# Designing a minibinder against a GAF domain-containing protein

Target, a GAF domain-containing protein: MRQFSSTEEKMEYLSNALHDSLEHYYWVGFYFPHEKEMLIGPSAGPPACAAIGYEGVCGAAFKSGKSVIVANVDEFPGHIACDPNSKSEIVVPLKNSNGNVIALLDVDSDRLGAFSESDAVFLEKLVNEISV

Starting binder: SKKKKRKKLFKELKEMLDEELDEEERKIVKDVLNDFRKVQGLPPSEDKDPVKDAKKMIDKYEDSDYNPPGAAILTIYLLLELERAKKKKKKQ

This is the structural model for those sequences.
């Protein structure tokens, strides 16, 4: 069975498990906020940007502290496409015990409107489980 | 294929559920399944055996061409939660 010695090992497991088990989870990964940009962490799927700014969907989730669902990324102001096949996106913040966002679970689909509030509810449970 | 990998994930949960679960572990399974039902607009399960309920969920989605995110995500969550509960007891 699984033995994890760190939160990053849990993130790597989660990224692979979600990506591998769900047809519309085209890319799954974590971004870590830094002062000027966010840096890619554990992930599964096609290659993605090593660094992203705060103007896109991950930035919106970071600033609000809430999950963000985008049915069509082309309609999201400030979106910068790392992968032209990405059509829709959900971002779920991972918070520490002080309520601060310390990572963002970012899930992209190659299908429009792939994510709903039920995805947010279940993914929020998963990120809360790995935060401890 | 992803369907094949998803079936492997479900098999892993089945194997864990076939082990003897203590009352804390059974409560974890029960609570997670009821959360899954709540999101789907369903009442809490009337079955007193949460292991049986978990296996019913797996059987429903194991061979499906469509697998809603809830079932796969729930399986991942249960594997993580049950592993945490077993690890906690080894430290006690």
């Amino acid at each position: 069975m699984r033995q994890f010695s760190s939160t990053e090992e849990k993130m790597e497991y989660l990224s692979n498990a979600l990506h591998d088990s769900l047809e519309h989870y085209y890319w799954v990964g974590f971004y870590f906020p830094h002062e000027k940009e966010m840096l890619i962490g554990p992930s599964a799927g096609p290659p993605a940007c090593a660094a992203i700014g705060y103007e896109g969907v991950c930035g919106a989730a970071f600033k609000s502290g809430k999950s963000v669902i985008v049915a069509n990324v082309d309609e999201f102001p400030g979106h910068i496409a790392c992968d032209p096949n990405s059509k829709s996106e959900i971002v779920v913040p991972l918070k520490n015990s002080n309520g601060n966002v310390i990572a963002l679970l970012d899930v992209d689909s190659d299908r429009l409107g792939a994510f709903s509030e039920s995805d947010a509810v279940f993914l929020e449970k998963l990120v809360n489980e790995i935060s401890v | 294929s992803k369907k094949k990998k998803r079936k492997k994930l479900f098999k892993e949960l089945k194997e864990m559920l076939d082990e003897e679960l203590d009352e804390e572990e059974r409560k974890i399974v029960k609570d997670v399944l009821n959360d899954f039902r709540k999101v789907q607009g369903l009442p809490p399960s009337e079955d007193k055996d949460p292991v049986k309920d978990a296996k019913k969920m797996i059987d429903k989605y194991e061979d499906s061409d469509y697998n809603p995110p809830g079932a796969a995500i729930l399986t991942i969550y249960l594997l993580l939660e049950l592993e945490r509960a077993k690890k906690k007891k080894k430290k006690q």

All structures and binding outcomes here were computed predictions, and none came from an assay.

## Candidate 1

Lys2Leu, Ile73Ala, Ile76Ala and Tyr77Trp changed two binder helices. Lys2 had hydrogen-bonded to the backbone of target His19, Leu22 and Tyr25, while the others covered a patch around target Leu126. The prediction: a far worse binder, with no reliable placement. The alanines may have removed too much hydrophobic surface. The starting design remained the running best.

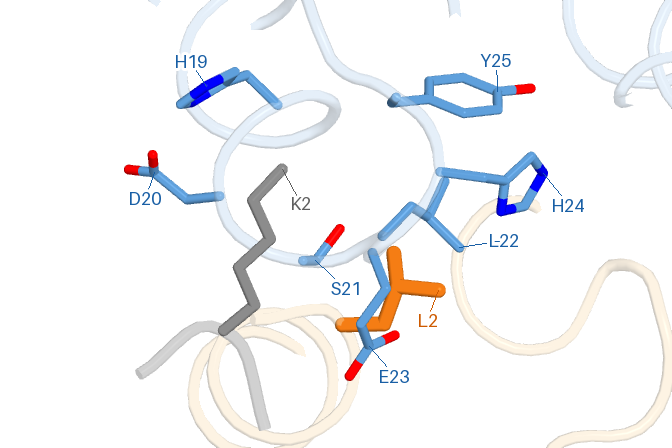
Lys2Leu overlaid on the earlier pose near target His19 to Tyr25, with the old side chain gray, the new orange and target residues blue. These views use one predicted model apiece and draw its polar contacts as dashes; the discussion ignores those that don't recur across predictions.

## Candidate 2

Lys2Arg and Tyr77Phe came with Arg6Gln, at a residue that had bonded to target Ser21 and Glu23. What they did, basically, was reduce predicted binding sharply. Phe77 kept tyrosine's partners, but Gln6 lacked the salt bridge to target Glu23, and Arg2 swapped a backbone partner. Helix 1 therefore seemed the likelier culprit.

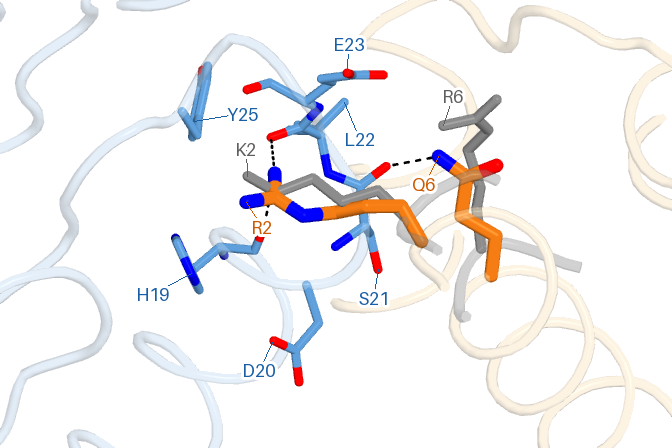
Lys2Arg and Arg6Gln beside target His19, Ser21, Glu23 and Tyr25.

## Candidate 3

Lys2Glu, Ala72Lys, Tyr77Leu and Arg84Leu came next. Ala72 had touched target Leu22, and Arg84 had paired with target Glu129. We'd expect this variant's binding to be far weaker than the running best's. It could not be placed confidently, perhaps because it put an acid near acidic target residues and a charge against a leucine.

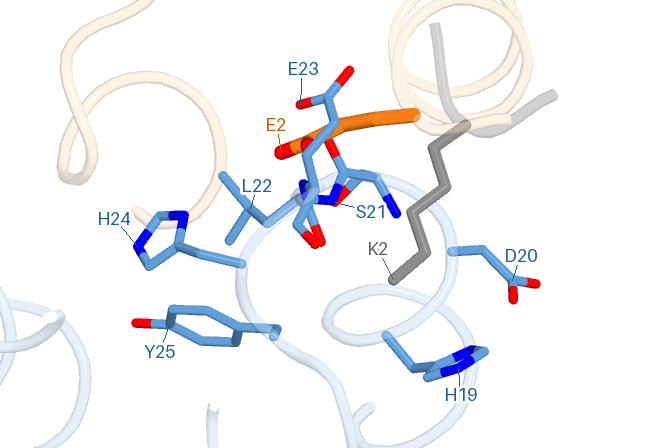
Lys2Glu overlaid on the earlier pose near target Asp20 and Glu23.

## Candidate 4

Lys2Arg and Arg6His joined Glu12Lys and Phe36Met. Glu12 had formed a salt bridge with target Arg2, and Phe36 had rested against target Phe122. The variant probably bound far less strongly, according to the prediction. No dependable complex emerged, although reversing Glu12's charge was one plausible cause.

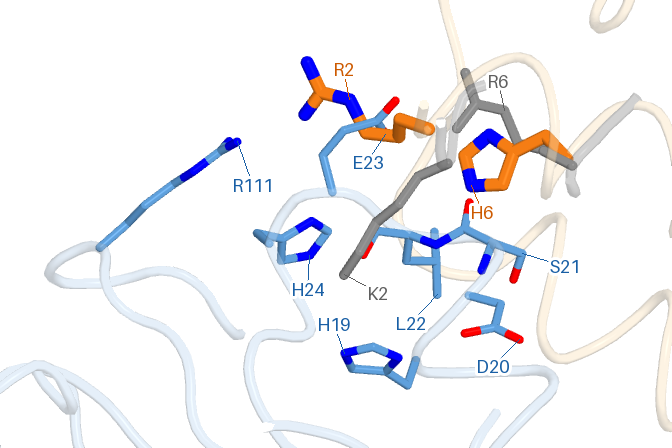
Lys2Arg and Arg6His overlaid on the earlier pose near target His19 to His24.

## Candidate 5

Lys2His, Lys5Arg, Glu12Asp and Arg84Gln altered polar contacts, including Lys5's salt bridge to target Asp20. The computed result: a worse binder. His2 kept its backbone bond only to target His19, and the salt bridges at the other substituted positions vanished. Conserving charge was apparently not enough, as the shorter Asp12 no longer reached its partner.

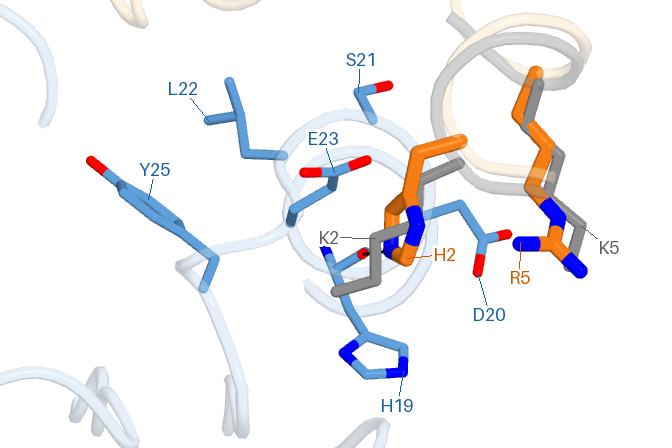
Lys2His and Lys5Arg beside target His19, Asp20 and Glu23.

## Candidate 6

Glu12Asp returned with Leu79Phe, Leu80Pro and Glu83Thr. Leu79 had only grazed the target, Leu80 had lain against target Phe4, Tyr13 and Glu129, and Glu83 against target Arg2. Their net effect was to reduce predicted binding. The binder sat differently, with Phe79 and Thr83 reaching target Glu129 and Pro80 disengaged. Proline, which cannot donate a backbone hydrogen bond, may have distorted helix 4.

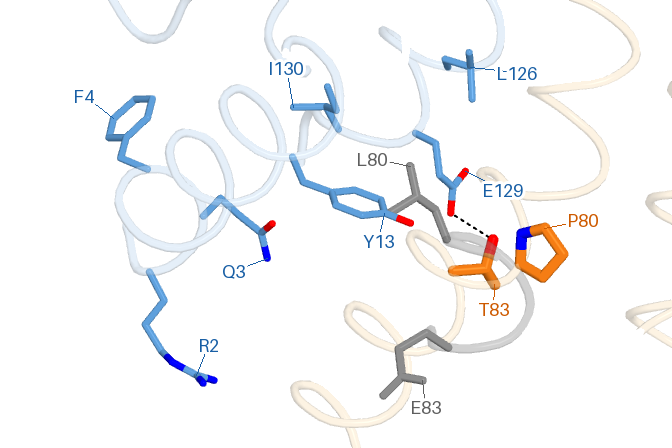
Leu80Pro and Glu83Thr with target Arg2, Phe4, Tyr13 and Glu129.

## Candidate 7

Ile76Val shortened a residue touching target Ala17, Leu18 and Leu126, and Glu81Arg reversed a negative charge beside target Glu129. We'd expect binding to be stronger than the running best's, so both substitutions were carried forward. Val76 met target Tyr13 and Leu126, and Arg81 lay against target Glu129. Relieved repulsion or a better helix fit could explain the gain, which came despite the loss of binder Arg6's salt bridge.

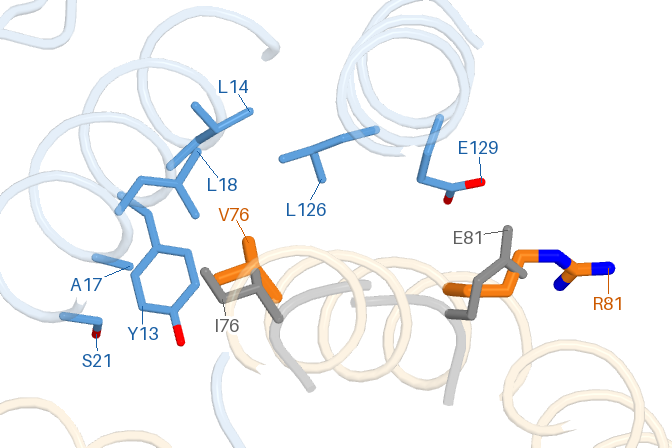
Ile76Val and Glu81Arg among target Tyr13, Leu18, Leu126 and Glu129.

## Candidate 8

Ile73Leu, Val76Glu, Leu80Met and Arg84Thr replaced helix 4 residues that had contacted target Phe122, Leu126, Phe4 and Glu129, respectively. As modelled, the variant probably bound much less strongly. Its position on the target was uncertain, but burying Glu76's charge in a hydrophobic patch would plausibly be costly.

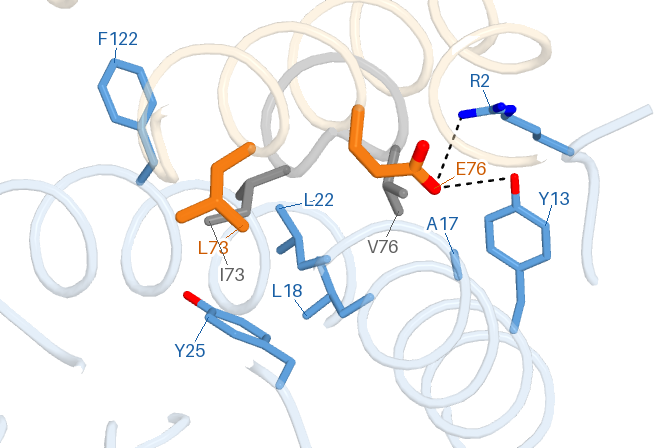
Ile73Leu and Val76Glu with target Tyr13, Leu18 and Phe122.

## Candidate 9

Lys2Leu was combined with Phe36Tyr and Lys87Phe. Both lysines had bonded to target backbone, Lys87 at Phe4. The prediction: a worse binder. Tyr36 still met target Phe122, but Phe87 had no lasting contact and Leu2 merely leaned on the target. Neither hydrophobic side chain could replace lysine's hydrogen bonds, which likely mattered.

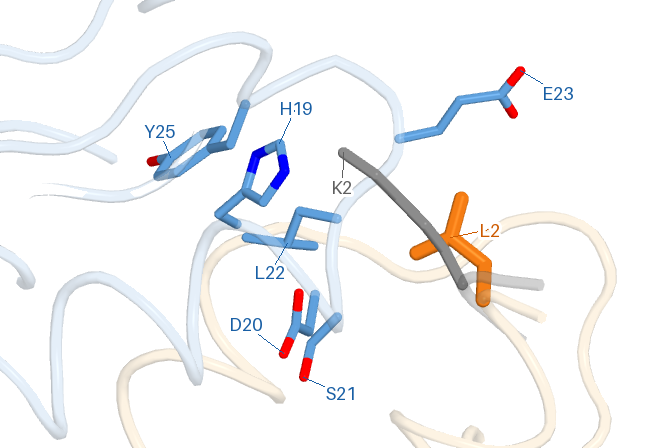
Lys2Leu beside target His19 to Glu23.

## Candidate 10

Lys2Glu was paired with Leu9Phe, where leucine had only brushed target Tyr13, Ala17 and Ser21. What the pair did, basically, was reduce computed binding. Phe9 settled against target Tyr13 and Ala17, but Glu2 lost the backbone bonds and sat near the like-charged target Glu23. That cost apparently outweighed any benefit from added packing.

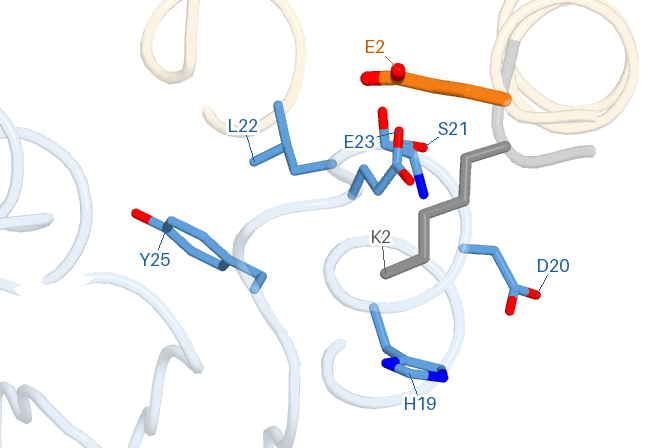
Lys2Glu near target Asp20, Ser21 and Glu23.

## Candidate 11

Leu9Val came with Arg84Glu and Lys86Met. Arg84 had engaged target Glu129 and Val132, and Lys86 target Met1. We'd expect weaker binding than the running best's. Val9 touched target Ala17, Met86 lost contact, and Glu84 paired with target Lys10 instead. The new salt bridge may have been a poor exchange, though binder Arg6 also lost its backbone bond.

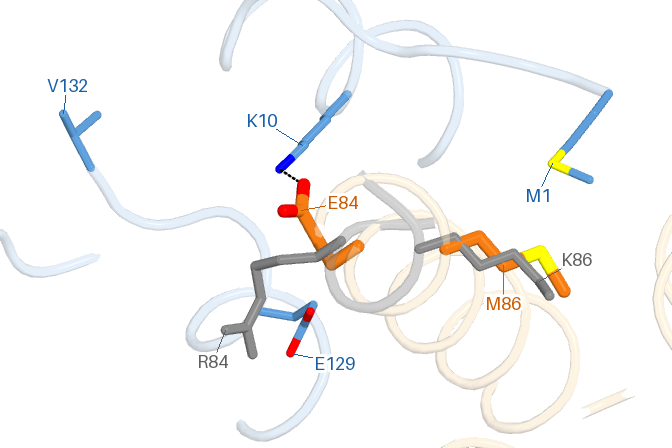
Arg84Glu and Lys86Met with target Met1, Lys10, Glu129 and Val132.

## Candidate 12

Met16Gln and Lys86Met changed two residues resting on target Met1. By the prediction, the variant probably bound about as strongly, and it was not adopted. Both replacements still touched that residue, suggesting that the target's terminus tolerated varied neighbours.

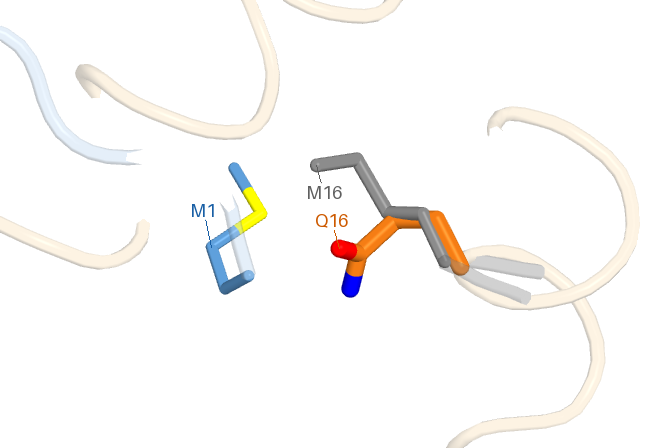
Met16Gln beside target Met1.

## Candidate 13

Met16Glu came with Pro69Ala and Tyr77Val. Pro69 had been skimming target Asp119, while Tyr77 covered target Lys125, Leu126 and Glu129. The modelled outcome: a better binder, and the new running best. Glu16 hydrogen-bonded to the backbone of target Met1, Ala69 met target Leu22, and Val77 retained target Leu126 and Glu129. The added bond or a reseated helix 4 may have helped, but no substitution was tested alone.

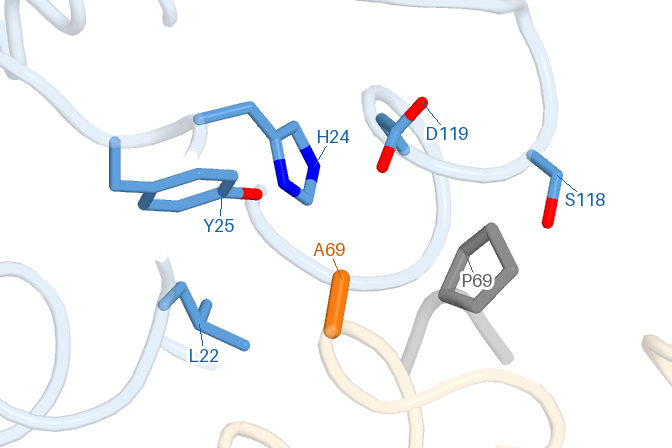
Pro69Ala near target Leu22, His24 and Asp119.

## Candidate 14

Lys2Glu and Arg84Glu reversed the charges facing the target's His19 and Leu22 backbone and its Glu129. In short, they reduced predicted binding. Glu2 found a backbone bond at target Glu23 but sat near its negative charge, and Glu84 again turned to target Lys10. Binder Glu12 and Glu16 also lost polar contacts, so the new interactions likely failed to compensate.

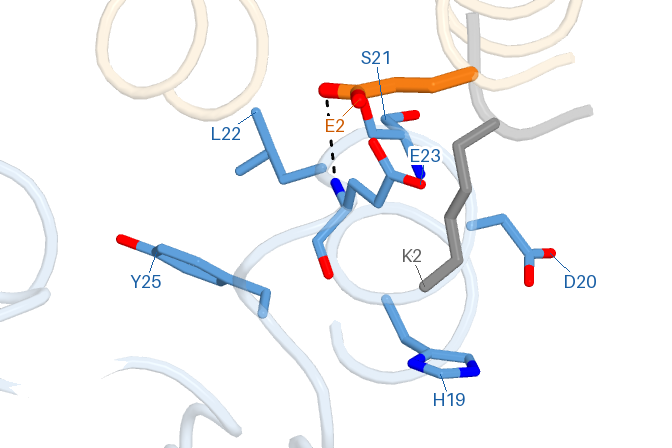
Lys2Glu beside target His19, Leu22 and Glu23.

## Candidate 15

Glu19Lys, Gln40Met, Ala72Val and Leu74Met were tried together. Gln40 had touched target Phe122 and Ala72 target Leu22, while the others had no consistent partner. We'd expect this variant to bind more strongly than the running best, which it replaced. Met40 and Met74 both met target Phe122, Met74 also reached target Lys125, and Val72 added target Ser21. Lys19 only grazed target Met1. Fuller hydrophobic coverage seemed a likely reason, alongside restored polar contacts from binder Lys2, Lys5 and Arg6.

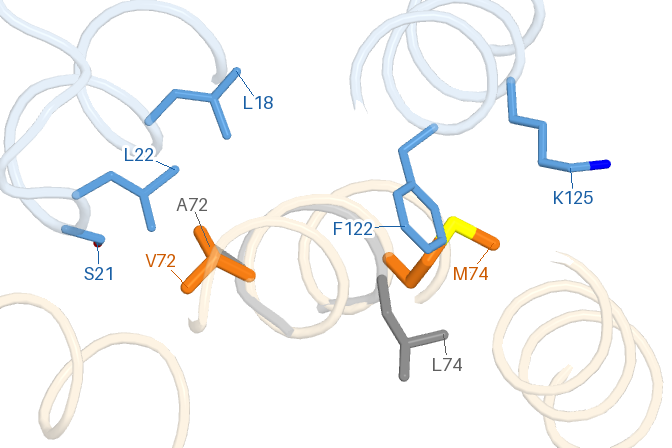
Ala72Val and Leu74Met with target Ser21, Leu22, Phe122 and Lys125.

## Candidate 16

Arg6Leu, Val72Thr and Met74Glu altered contacts with target Ser21, Leu22, Glu23, Phe122 and Lys125. What they did, basically, was cut predicted binding severely. Leu6 lost arginine's hydrogen bond and salt bridge, and Thr72 kept only target Leu22. Glu74 paired with target Lys125 but left Phe122, a trade that apparently could not offset those losses.

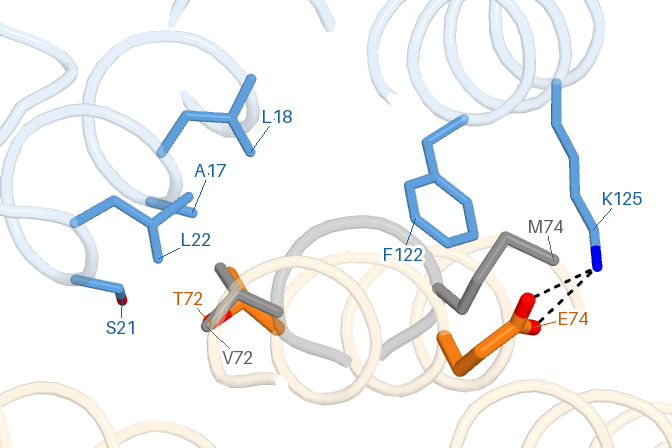
Val72Thr and Met74Glu near target Leu22, Phe122 and Lys125.

## Candidate 17

Glu12Arg, Ala69Glu and Val72Arg changed the partner of target Arg2 and two residues against target Leu22. The computed variant probably bound far less strongly. It had no trustworthy placement, so repulsion between arginines and bulky charges crowding the leucine remained only plausible explanations.

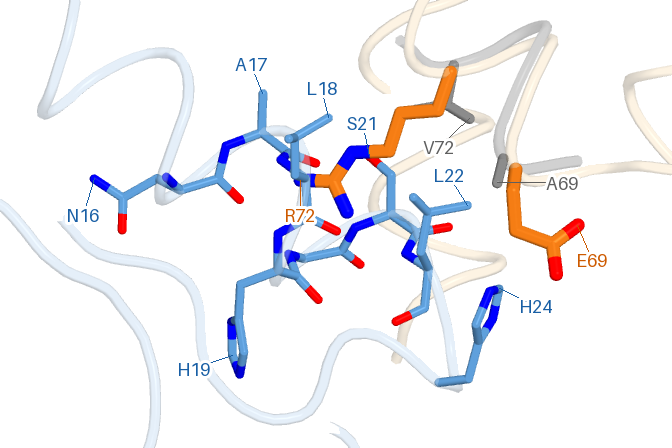
Val72Arg and Ala69Glu overlaid on the earlier pose near target Ser21, Leu22 and His24.

## Candidate 18

Of Asp35Glu, Lys38Glu and Ala54Gly, only the first altered a steady contact, a salt bridge with target Lys125. The prediction: essentially no change in binding, so the running best stayed. Glu35 kept the bridge and the others remained off the interface, which probably explained the tie.

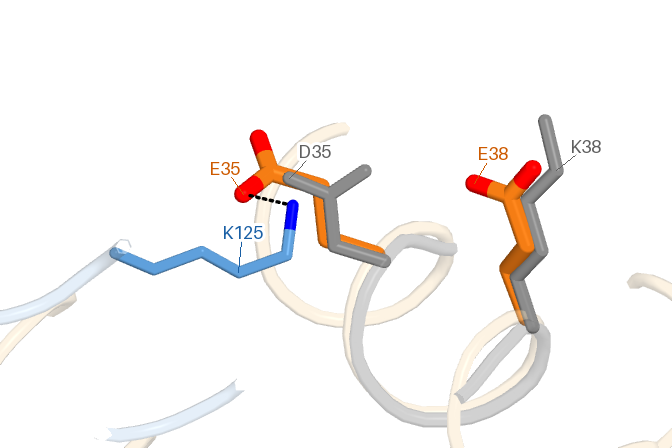
Asp35Glu and Lys38Glu with target Lys125.

## Candidate 19

Lys5Glu, Val39Ile and Leu80Ile changed residues whose partners included target Asp20, Phe122 and Phe4, respectively. They basically left predicted binding as it was and were not kept. Glu5 faced a like charge, Ile39 added target Lys125, and Ile80 lost target Glu129. Either Lys5's salt bridge mattered little or opposing effects cancelled.

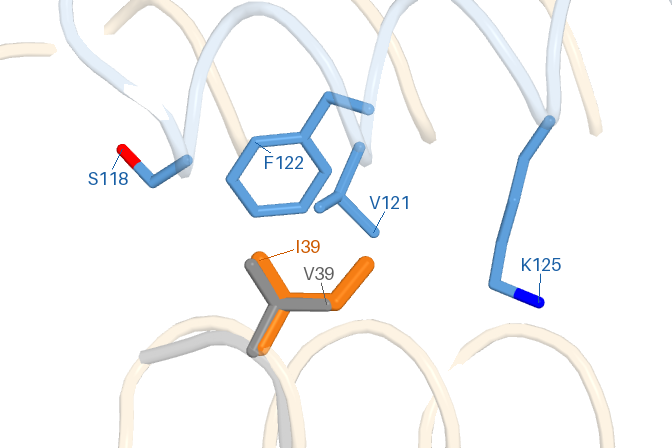
Val39Ile among target Ser118, Val121, Phe122 and Lys125.

## The overall best and what this target wants

Candidate 15 was the overall best, predicted to bind far better than the start. It carried Met16Glu, Glu19Lys, Gln40Met, Pro69Ala, Ala72Val, Leu74Met, Ile76Val, Tyr77Val and Glu81Arg.

Its sequence: SKKKKRKKLFKELKEELDKELDEEERKIVKDVLNDFRKVMGLPPSEDKDPVKDAKKMIDKYEDSDYNPAGAVIMTVVLLLRLERAKKKKKKQ

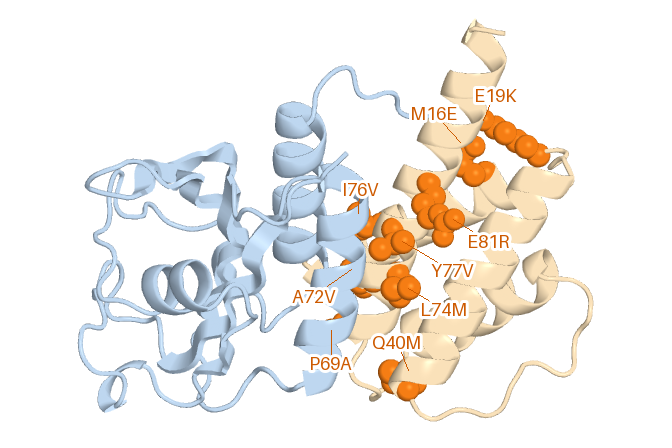
The final complex, with the target pale blue, the binder pale orange and side chains that differ from the start as orange spheres.

The predictions favored a hydrophobic centre built from modestly sized side chains. Binder Ala69 and Val72 covered target Leu22, binder Ile73, Val76 and Val77 surrounded target Leu126, and binder Leu80 met target Phe4. Target Phe122 accommodated larger neighbours, with binder Phe36, Met40 and Met74 joining Val39.

Around that centre, they favored specific polar partners: binder Lys2 and Arg6 for the target's His19 to Tyr25 stretch, Glu12 and Glu16 for the target's Arg2 and Met1, and Arg81 and Arg84 beside target Glu129. Every candidate that replaced binder Lys2, Arg6, Glu12 or Arg84 fared worse, although always with other substitutions present. Either acid at binder position 35 suited target Lys125.

The predictions argued against charges at binder positions 69, 72, 74 and 76, alanines at both 73 and 76, proline within helix 4 at position 80, and acids facing target Glu23 or Glu129.